Q: How does a binder grip a surface where charged side chains lie among exposed hydrophobic ones? That is the problem at this mostly helical site on a Roadblock/LC7 domain-containing protein from Nitrososphaerota.

The target sequence is: MTNEVSEYQIYDIRCRDALEEDGVRFAGILDETGKVIAGGFKSGITKLEKDEEKFKKFMDRVIDISLRREHDDTLGKLNYISCRRDKIVLLSFPFPITRHVLLISAEPIVNTERLADRILRIFGDSYLFSEWDMKNR

The starting minibinder, 77 residues long, is: MTVEEFLGTFPQDSEQARELVRLAREYYEIKKPPISKRSFFATAQLMRQKFEAAVAQGKGAAFAEIIRAHNEVLRAQ

The two are predicted to dock like this:
């Protein structure tokens, strides 16, 4: 029963928890290049934008905006960005210590603020052990 | 497997070890909606791994305090 557990395995399981929230289509953690390093689409669901180049460029812009920190000392930390389109809701949550982004896509019927709050509760402690490791080497 | 059965597999042979179990249980009670038991089990196992490494360095109490403080922050949300 004593397998080693990594933060990556925890993130993947938390993405699965996020997929159980009503209306969630995708829950994944992307590195700064847009590579999905944990999570993914809910079973049976695929992305609506099929053109891979357009999708990549869109994701690059979402990641760039989500990782901007120049206003943090004046406006506080960026908790999330939301984008509501007719056919989809996107939420992007920057990780404060790494240059990773949690991306959530959801059906347009969802209440965006309620979903964001639920996602923040699922992931809100994702950095606890990284902070310990840095402070207590 | 229930949460109590899972936590029962943790060492409880010292006050520090028992405190970690209490802190992990408290963490689950704060977080269970919306996290799953599977998510808790993975998280608590990592807590145990970090705790055991911290105890080996004489830092068990400091690690436990970080978890306690974190639970207080979570509860205030």
């Amino acid at each position: 029963m004593t397998n080693e557990v990594s933060e990556y395995q925890i993130y993947d399981i938390r993405c699965r928890d996020a997929l159980e929230e009503d209306g969630v289509r995708f829950a994944g953690i992307l590195d700064e290049t847009g590579k999905v390093i944990a999570g993914g689409f809910k079973s049976g669901i695929t992305k609506l934008e099929k053109d891979e180049e357009k999708f990549k460029k869109f994701m690059d812009r979402v990641i760039d905006i989500s990782l901007r920190r120049e206003h943090d000392d004046t406006l506080g930390k960026l908790n999330y960005i939301s984008c509501r389109r007719d056919k989809i809701v996107l939420l992007s949550f920057p990780f404060p210590i790494t240059r990773h982004v949690l991306l959530i896509s959801a059906e347009p019927i969802v209440n965006t603020e309620r979903l964001a709050d639920r996602i923040l509760r699922i992931f809100g402690d994702s950095y606890l052990f990284s902070e310990w490791d840095m402070k207590n080497r | 497997m229930t949460v109590e059965e899972f936590l029962g597999t943790f060492p409880q042979d010292s006050e520090q070890a028992r405190e970690l179990v209490r802190l992990a249980r408290e963490y689950y009670e704060i977080k269970k909606p919306p996290i799953s038991k599977r998510s808790f089990f993975a998280t608590a196992q990592l807590m145990r791994q970090k705790f055991e490494a911290a105890v080996a360095q004489g830092k068990g109490a400091a690690f436990a305090e970080i978890i306690r403080a974190h639970n207080e922050v979570l509860r205030a949300q």

A: It has to cover the hydrophobic groups while offering partners to the polar ones it buries. In the starting design, helix 3 runs across the target's Val5, Ile10 and Phe129 and hydrogen-bonds to its Arg14 and Asp17. Helix 4 covers target Leu128 and Trp132, while helix 2 and the following loop meet target Arg121, Ile122 and Asp125. All structures and outcomes here come from computation, with no experimental measurement.

Q: With that design as the baseline, what comes of changing the binder's Met47 to Trp and Gln49 to Asn, both in helix 3?

A: The variant is expected to be a weaker binder. Trp47 rests against target Phe129 as methionine does, gaining no new partner. Gln49 lies against target Glu4 and hydrogen-bonds to the backbone of Val5, whereas the shorter Asn49 only grazes them. Lost reach is a plausible cause, though the two changes cannot be separated.

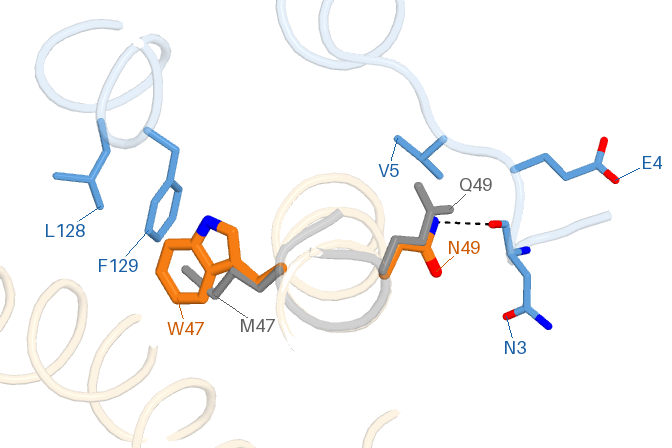
Gln49 to Asn and Met47 to Trp, with old side chains in gray, new ones in orange, and target residues including Glu4, Val5 and Phe129 in blue. In every panel, a dashed line is a polar contact in that particular model; the description keeps to bonds found in a majority of the models.

Q: What about Tyr27 to His in helix 2, with Lys50 to Glu in helix 3?

A: The modelled interface deteriorates. His27 keeps the hydrogen bond to target Asp125 but loses the one to Arg14. Glu50 still touches target Phe129, but a salt bridge with Asp133 gives way to neighbouring negative charges, which probably repel.

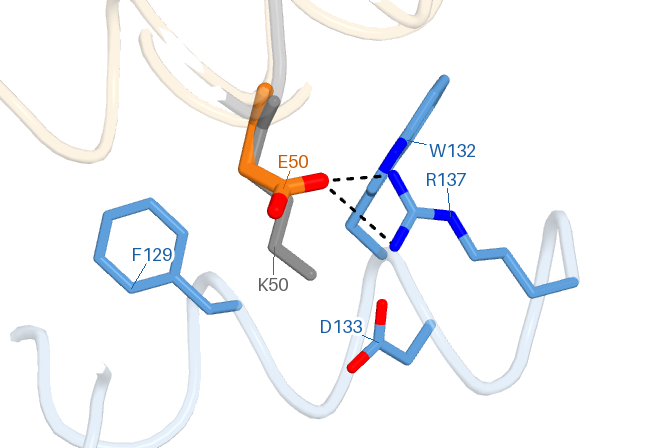
Lys50 to Glu, with target Phe129, Trp132 and Asp133.

Q: And Arg38 to Ala with Ala42 to His, both in helix 3?

A: Together they are predicted to be harmful. Ala38 removes a positive charge near target Arg16 but gives up most of the contact with Ile13. His42 settles against target Val5 and Ile13, which alanine hardly reaches. That gain apparently fails to offset the losses, which include binder Ile67's contact with target Leu128.

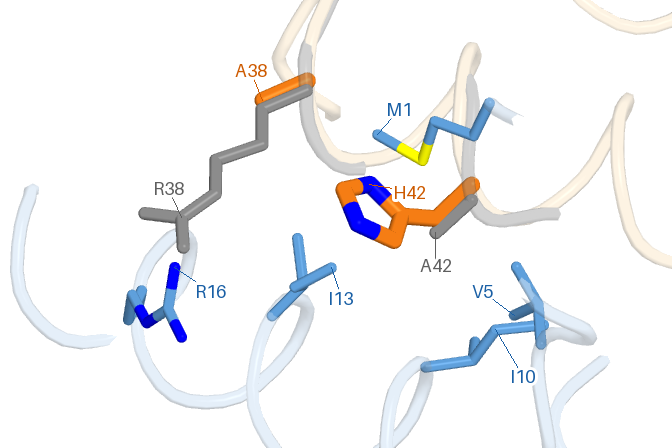
Ala42 to His and Arg38 to Ala, with target Val5, Ile10, Ile13 and Arg16.

Q: In helix 4, how do Phe63 to Tyr and His70 to Lys fare?

A: They are predicted to be harmless but bring no advantage, so the baseline stays. Tyr63 keeps the contact with target Trp132. Lys70 stays against target Leu128 and trades contact with Asp125 for a salt bridge to Glu131. Such a pair may add little where water competes for both charges.

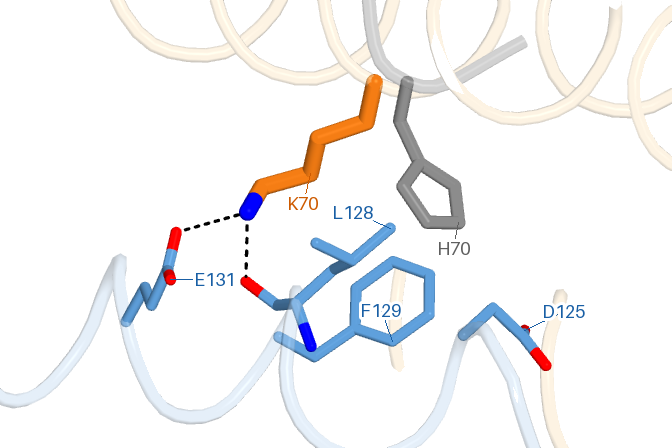
His70 to Lys, with target Asp125, Leu128 and Glu131.

Q: Suppose helix 3 takes Ser39 to Thr and Lys50 to Arg?

A: This variant is predicted to bind far more weakly. Ser39 hydrogen-bonds to target Arg14 and Asp17, but Thr39 holds only Asp17, and binder Ile35 also loses touch with Arg14. Arg50 preserves the salt bridge to target Asp133 while leaving Phe129. Each change keeps its chemical class, so side-chain shape seems to matter at one or both positions.

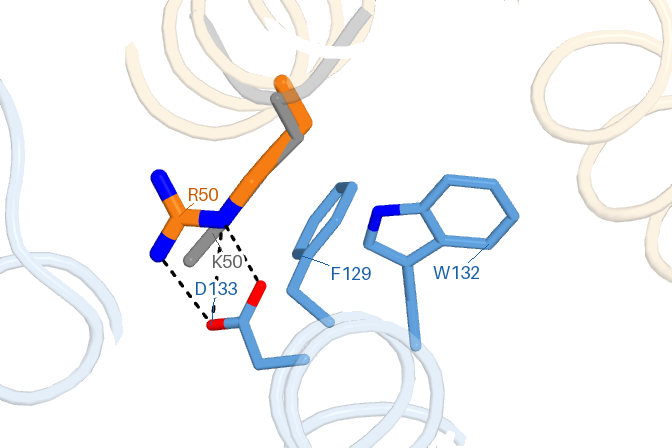
Lys50 to Arg, with target Phe129, Trp132 and Asp133.

Q: What of Ser39 to Ala with Gln45 to Arg, in the same helix?

A: By the model, the design is less likely to bind. Ala39 has no hydroxyl to offer target Arg14 and Asp17, and binder Ile35 again parts from Arg14. Arg45 touches target Val5 as glutamine does, which makes the missing serine the likelier cause.

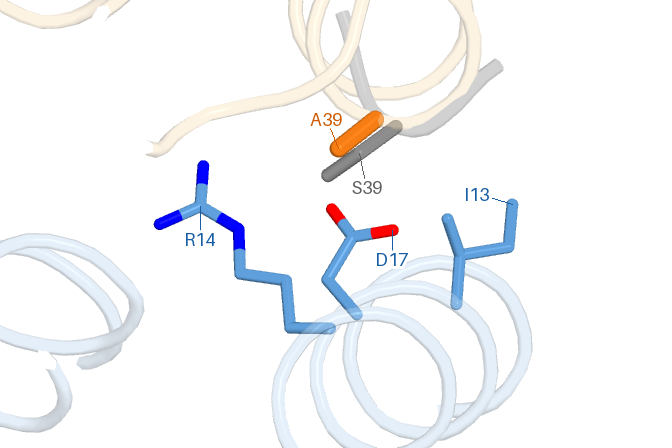
Ser39 to Ala, with target Ile13, Arg14 and Asp17.

Q: What does Pro33 to Asp do, in the loop before helix 3?

A: It is predicted to be helpful, and the variant becomes the baseline. Proline has no lasting contact with the target, while Asp33 forms a salt bridge with target Arg118. The gain probably comes from pairing with an unused charge, although replacing proline may also free the loop.

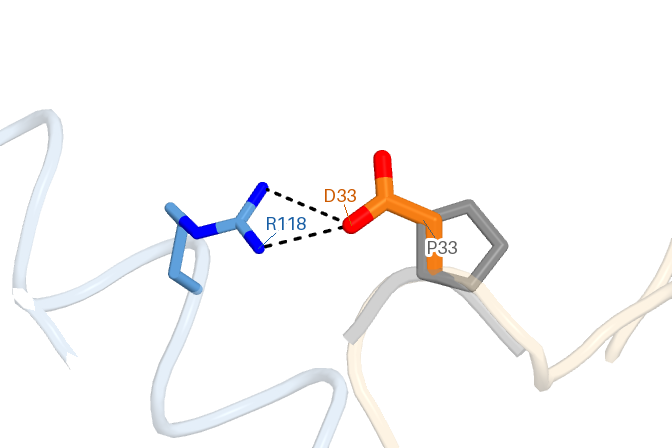
Pro33 to Asp, with target Arg118.

Q: On that baseline, what about Tyr27 to Phe in helix 2 and Ile66 to Tyr in helix 4?

A: The variant is expected to be a stronger binder, and both changes carry forward. Phe27 gives up the hydrogen bonds to target Arg14 and Asp125 but still lies against Asp125. Where Ile66 touches only target Trp132, Tyr66 spreads over Leu128, Glu131 and Trp132 and hydrogen-bonds to the backbone of Leu128 and Trp132. That wider coverage could explain the gain, but neither change is made alone.

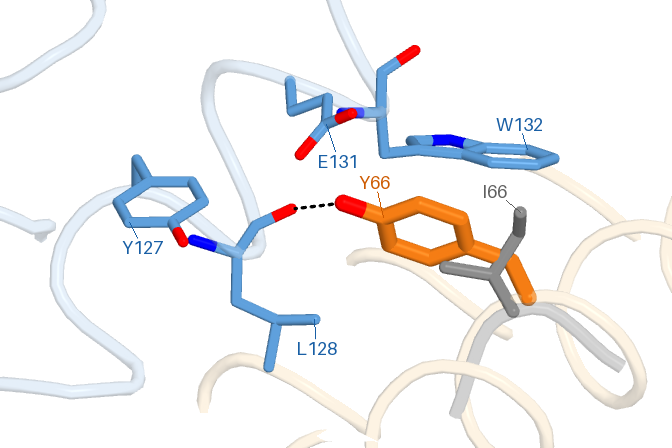
Ile66 to Tyr, with target Leu128, Glu131 and Trp132.

Q: How does Thr43 to Asp, in helix 3, turn out?

A: The modelled interface deteriorates sharply. Thr43 hydrogen-bonds to target Arg14 and touches Phe129. Asp43 makes a salt bridge with that arginine but loses the aromatic contact, and binder Lys31 loses its hydrogen bonds to the target backbone. A carboxylate beside a hydrophobic patch may cost more in shed water than the salt bridge repays.

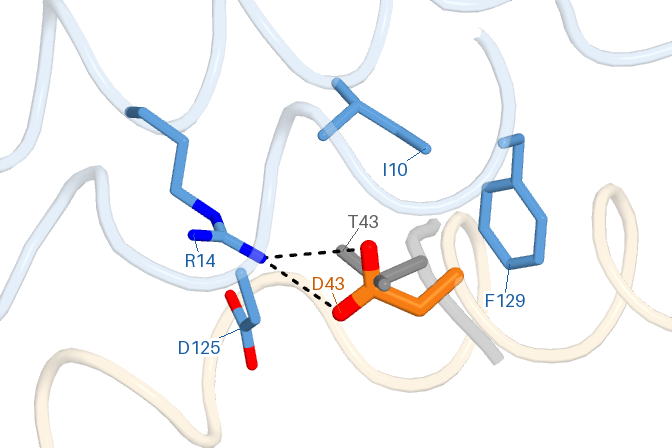
Thr43 to Asp, with target Ile10, Arg14, Asp125 and Phe129.

Q: And Pro34 to Tyr in the loop, together with Thr43 to Ile?

A: That design is predicted to bind more weakly. Pro34 touches target Arg121 and Ile122; Tyr34 lies along Arg118 and Arg121 and hydrogen-bonds to the latter, while binder Asp33 loses its salt bridge. Ile43 meets target Ile10 and Phe129 but cannot hydrogen-bond to Arg14. Leaving that arginine short of a partner may outweigh the added packing.

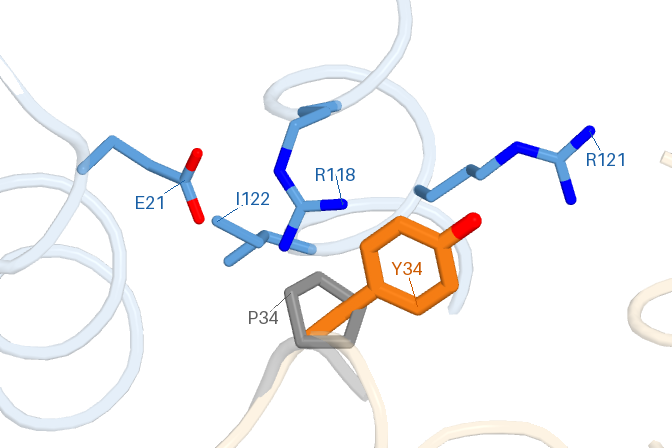
Pro34 to Tyr, with target Arg118, Arg121 and Ile122.

Q: What happens with Phe27 to His alone?

A: The change is predicted to be harmful. His27 keeps the contact with target Asp125 and even adds a hydrogen bond to it, so the contacts do not explain the result. Perhaps this position suits a larger, less polar ring.

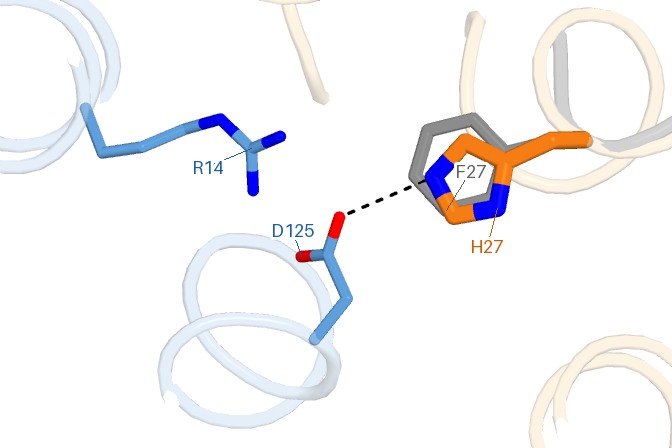
Phe27 to His, with target Arg14 and Asp125.

Q: How about Ser36 to Trp in the loop, with Tyr66 to Gln?

A: The variant is much less likely to bind, by the model. Ser36 hydrogen-bonds to target Asp17 through both backbone and side chain; Trp36 abandons those bonds and leans on Arg14, Arg121 and Ile122. Binder Asp33 loses its salt bridge too, suggesting that the bulk disturbs the loop. Gln66 retains a hydrogen bond to the backbone of target Leu128 and contact with Trp132, but covers less than tyrosine.

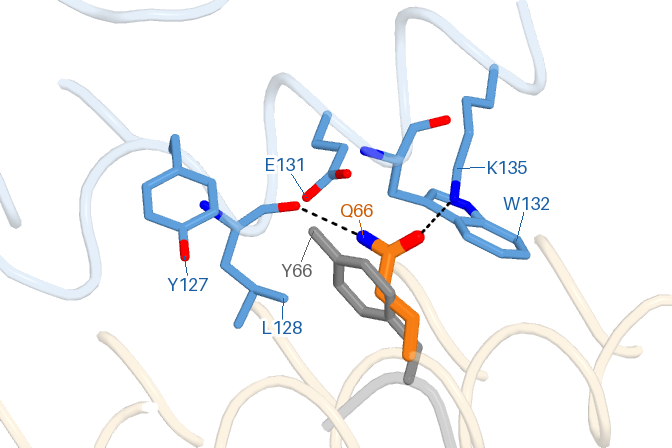
Tyr66 to Gln, with target Leu128, Glu131 and Trp132.

Q: What follows from Lys59 to Thr, in helix 4?

A: A much weaker binder is expected. Local contacts offer little explanation, since Lys59 only brushes target Trp132 and Asn136, and Thr59 still brushes Trp132. Farther away, the salt bridges from binder Lys31 to target Asp125 and from binder Asp33 to target Arg118 disappear. The effect may be indirect, perhaps because threonine suits a helix less well.

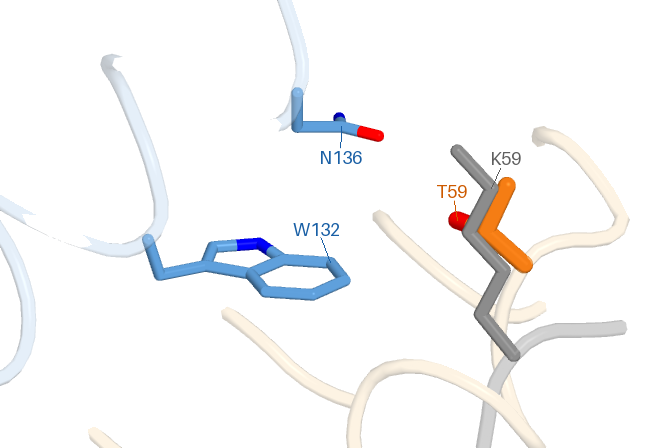
Lys59 to Thr, with target Trp132 and Asn136.

Q: And Phe27 to Asn combined with His70 to Tyr?

A: The pair is predicted to be very harmful. Asn27 scarcely reaches target Asp125, and binder Leu74 loses its contact there as well. Tyr70 keeps histidine's contacts with target Asp125 and Leu128 and adds hydrogen bonds to the backbone of Gly124 and Asp125. Losing the ring at 27 is a reasonable suspect, though Tyr70 may contribute.

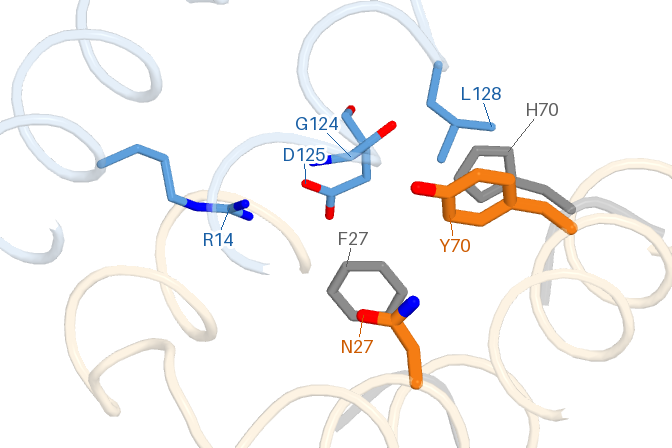
His70 to Tyr and Phe27 to Asn, with target Arg14, Gly124, Asp125 and Leu128.

Q: What does Tyr66 to His do by itself?

A: The design is predicted to bind about as tightly, and the baseline keeps tyrosine. His66 lies against target Glu131 and Trp132 and preserves the hydrogen bond to Leu128's backbone. Tyrosine's further bond to the backbone of Trp132 and its packing against Leu128 therefore seem dispensable.

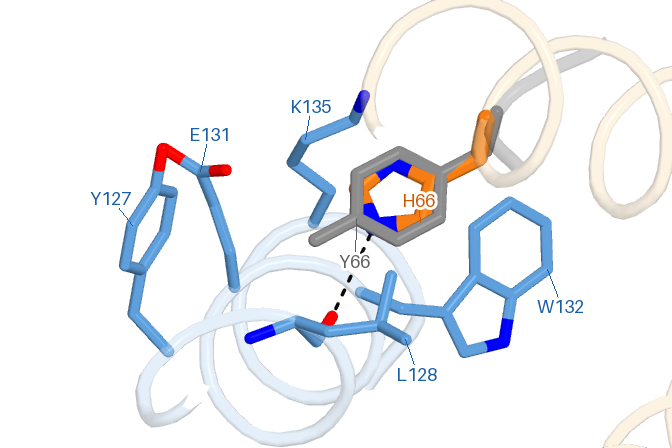
Tyr66 to His, with target Leu128, Glu131 and Trp132.

Q: What about Thr43 to Val with Tyr66 to Phe?

A: The modelled interface deteriorates greatly, and the binder shifts on the target. Val43 touches target Ile10 and Phe129 but loses the hydrogen bond to Arg14. Phe66 covers the same target residues as tyrosine without bonding to their backbone. Since packing survives at both positions, at least one of the missing hydroxyls probably helps hold the binder in place.

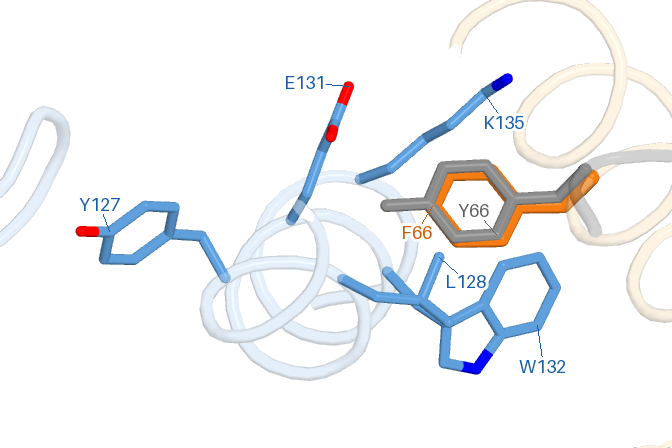
Tyr66 to Phe, with target Leu128, Glu131 and Trp132.

Q: And Pro34 to Tyr with Val73 to Ile, in helix 4?

A: This variant is predicted to bind more tightly and becomes the baseline. Tyr34 keeps proline's contacts with target Arg121 and Ile122 and adds Arg118. Binder Asp33 trades its salt bridge for a hydrogen bond from its own backbone to Arg118, and the backbone of binder Gln77 bonds to Arg121. Neither residue at 73 makes steady contact with the target, so Tyr34 is the likelier contributor, though it is not isolated. That also points to Ile43 as the liability in the earlier pairing.

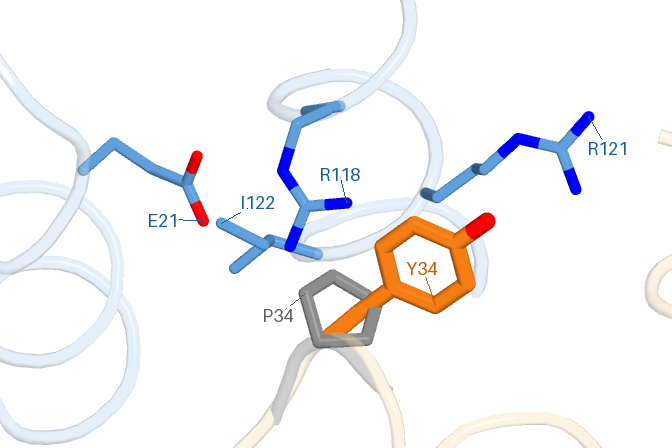
Pro34 to Tyr, with target Arg118, Arg121 and Ile122.

Q: Which design comes out best overall?

A: That one, which carries Tyr27 to Phe, Pro33 to Asp, Pro34 to Tyr, Ile66 to Tyr and Val73 to Ile. It is expected to be a much stronger binder than the starting design, and its interface is predicted with confidence.

Its sequence is: MTVEEFLGTFPQDSEQARELVRLAREFYEIKKDYISKRSFFATAQLMRQKFEAAVAQGKGAAFAEYIRAHNEILRAQ

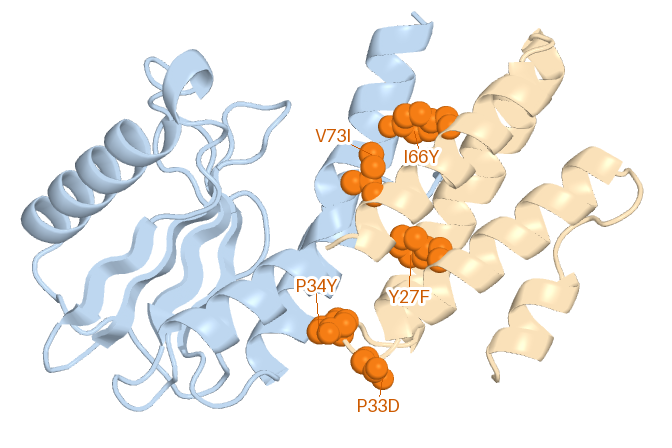
The whole final complex, with the target in pale blue, the binder in pale orange and the side chains that differ from the start as orange spheres.

Q: So what does this target want from a binder?

A: The predictions favor hydrophobic coverage combined with well-placed hydrogen bonds. Binder Leu46 and Met47 cover target Phe129, while Phe63 and Ile67 meet target Trp132 and Leu128. Small hydroxyl side chains at binder positions 36, 39 and 43 serve the target's Arg14 and Asp17, and binder Lys50 both touches target Phe129 and pairs with Asp133.

At binder position 66, they favor a ring that can hydrogen-bond to the target backbone, either tyrosine or histidine. Phenylalanine suits position 27, against target Asp125. In the loop, aspartate at 33 and probably tyrosine at 34 suit the target's Arg118 and Arg121. Several of these preferences rest on paired changes and are less certain for it.

The predictions argue against a carboxylate or a purely hydrophobic side chain at 43, smaller polar residues at 27, bulk at 36, replacing Ser39 or Lys50, and threonine at 59, despite that position's slight contact. An added salt bridge or hydrogen bond is no guarantee of a better modelled interface, particularly when it costs a side chain that serves both polar and hydrophobic neighbours.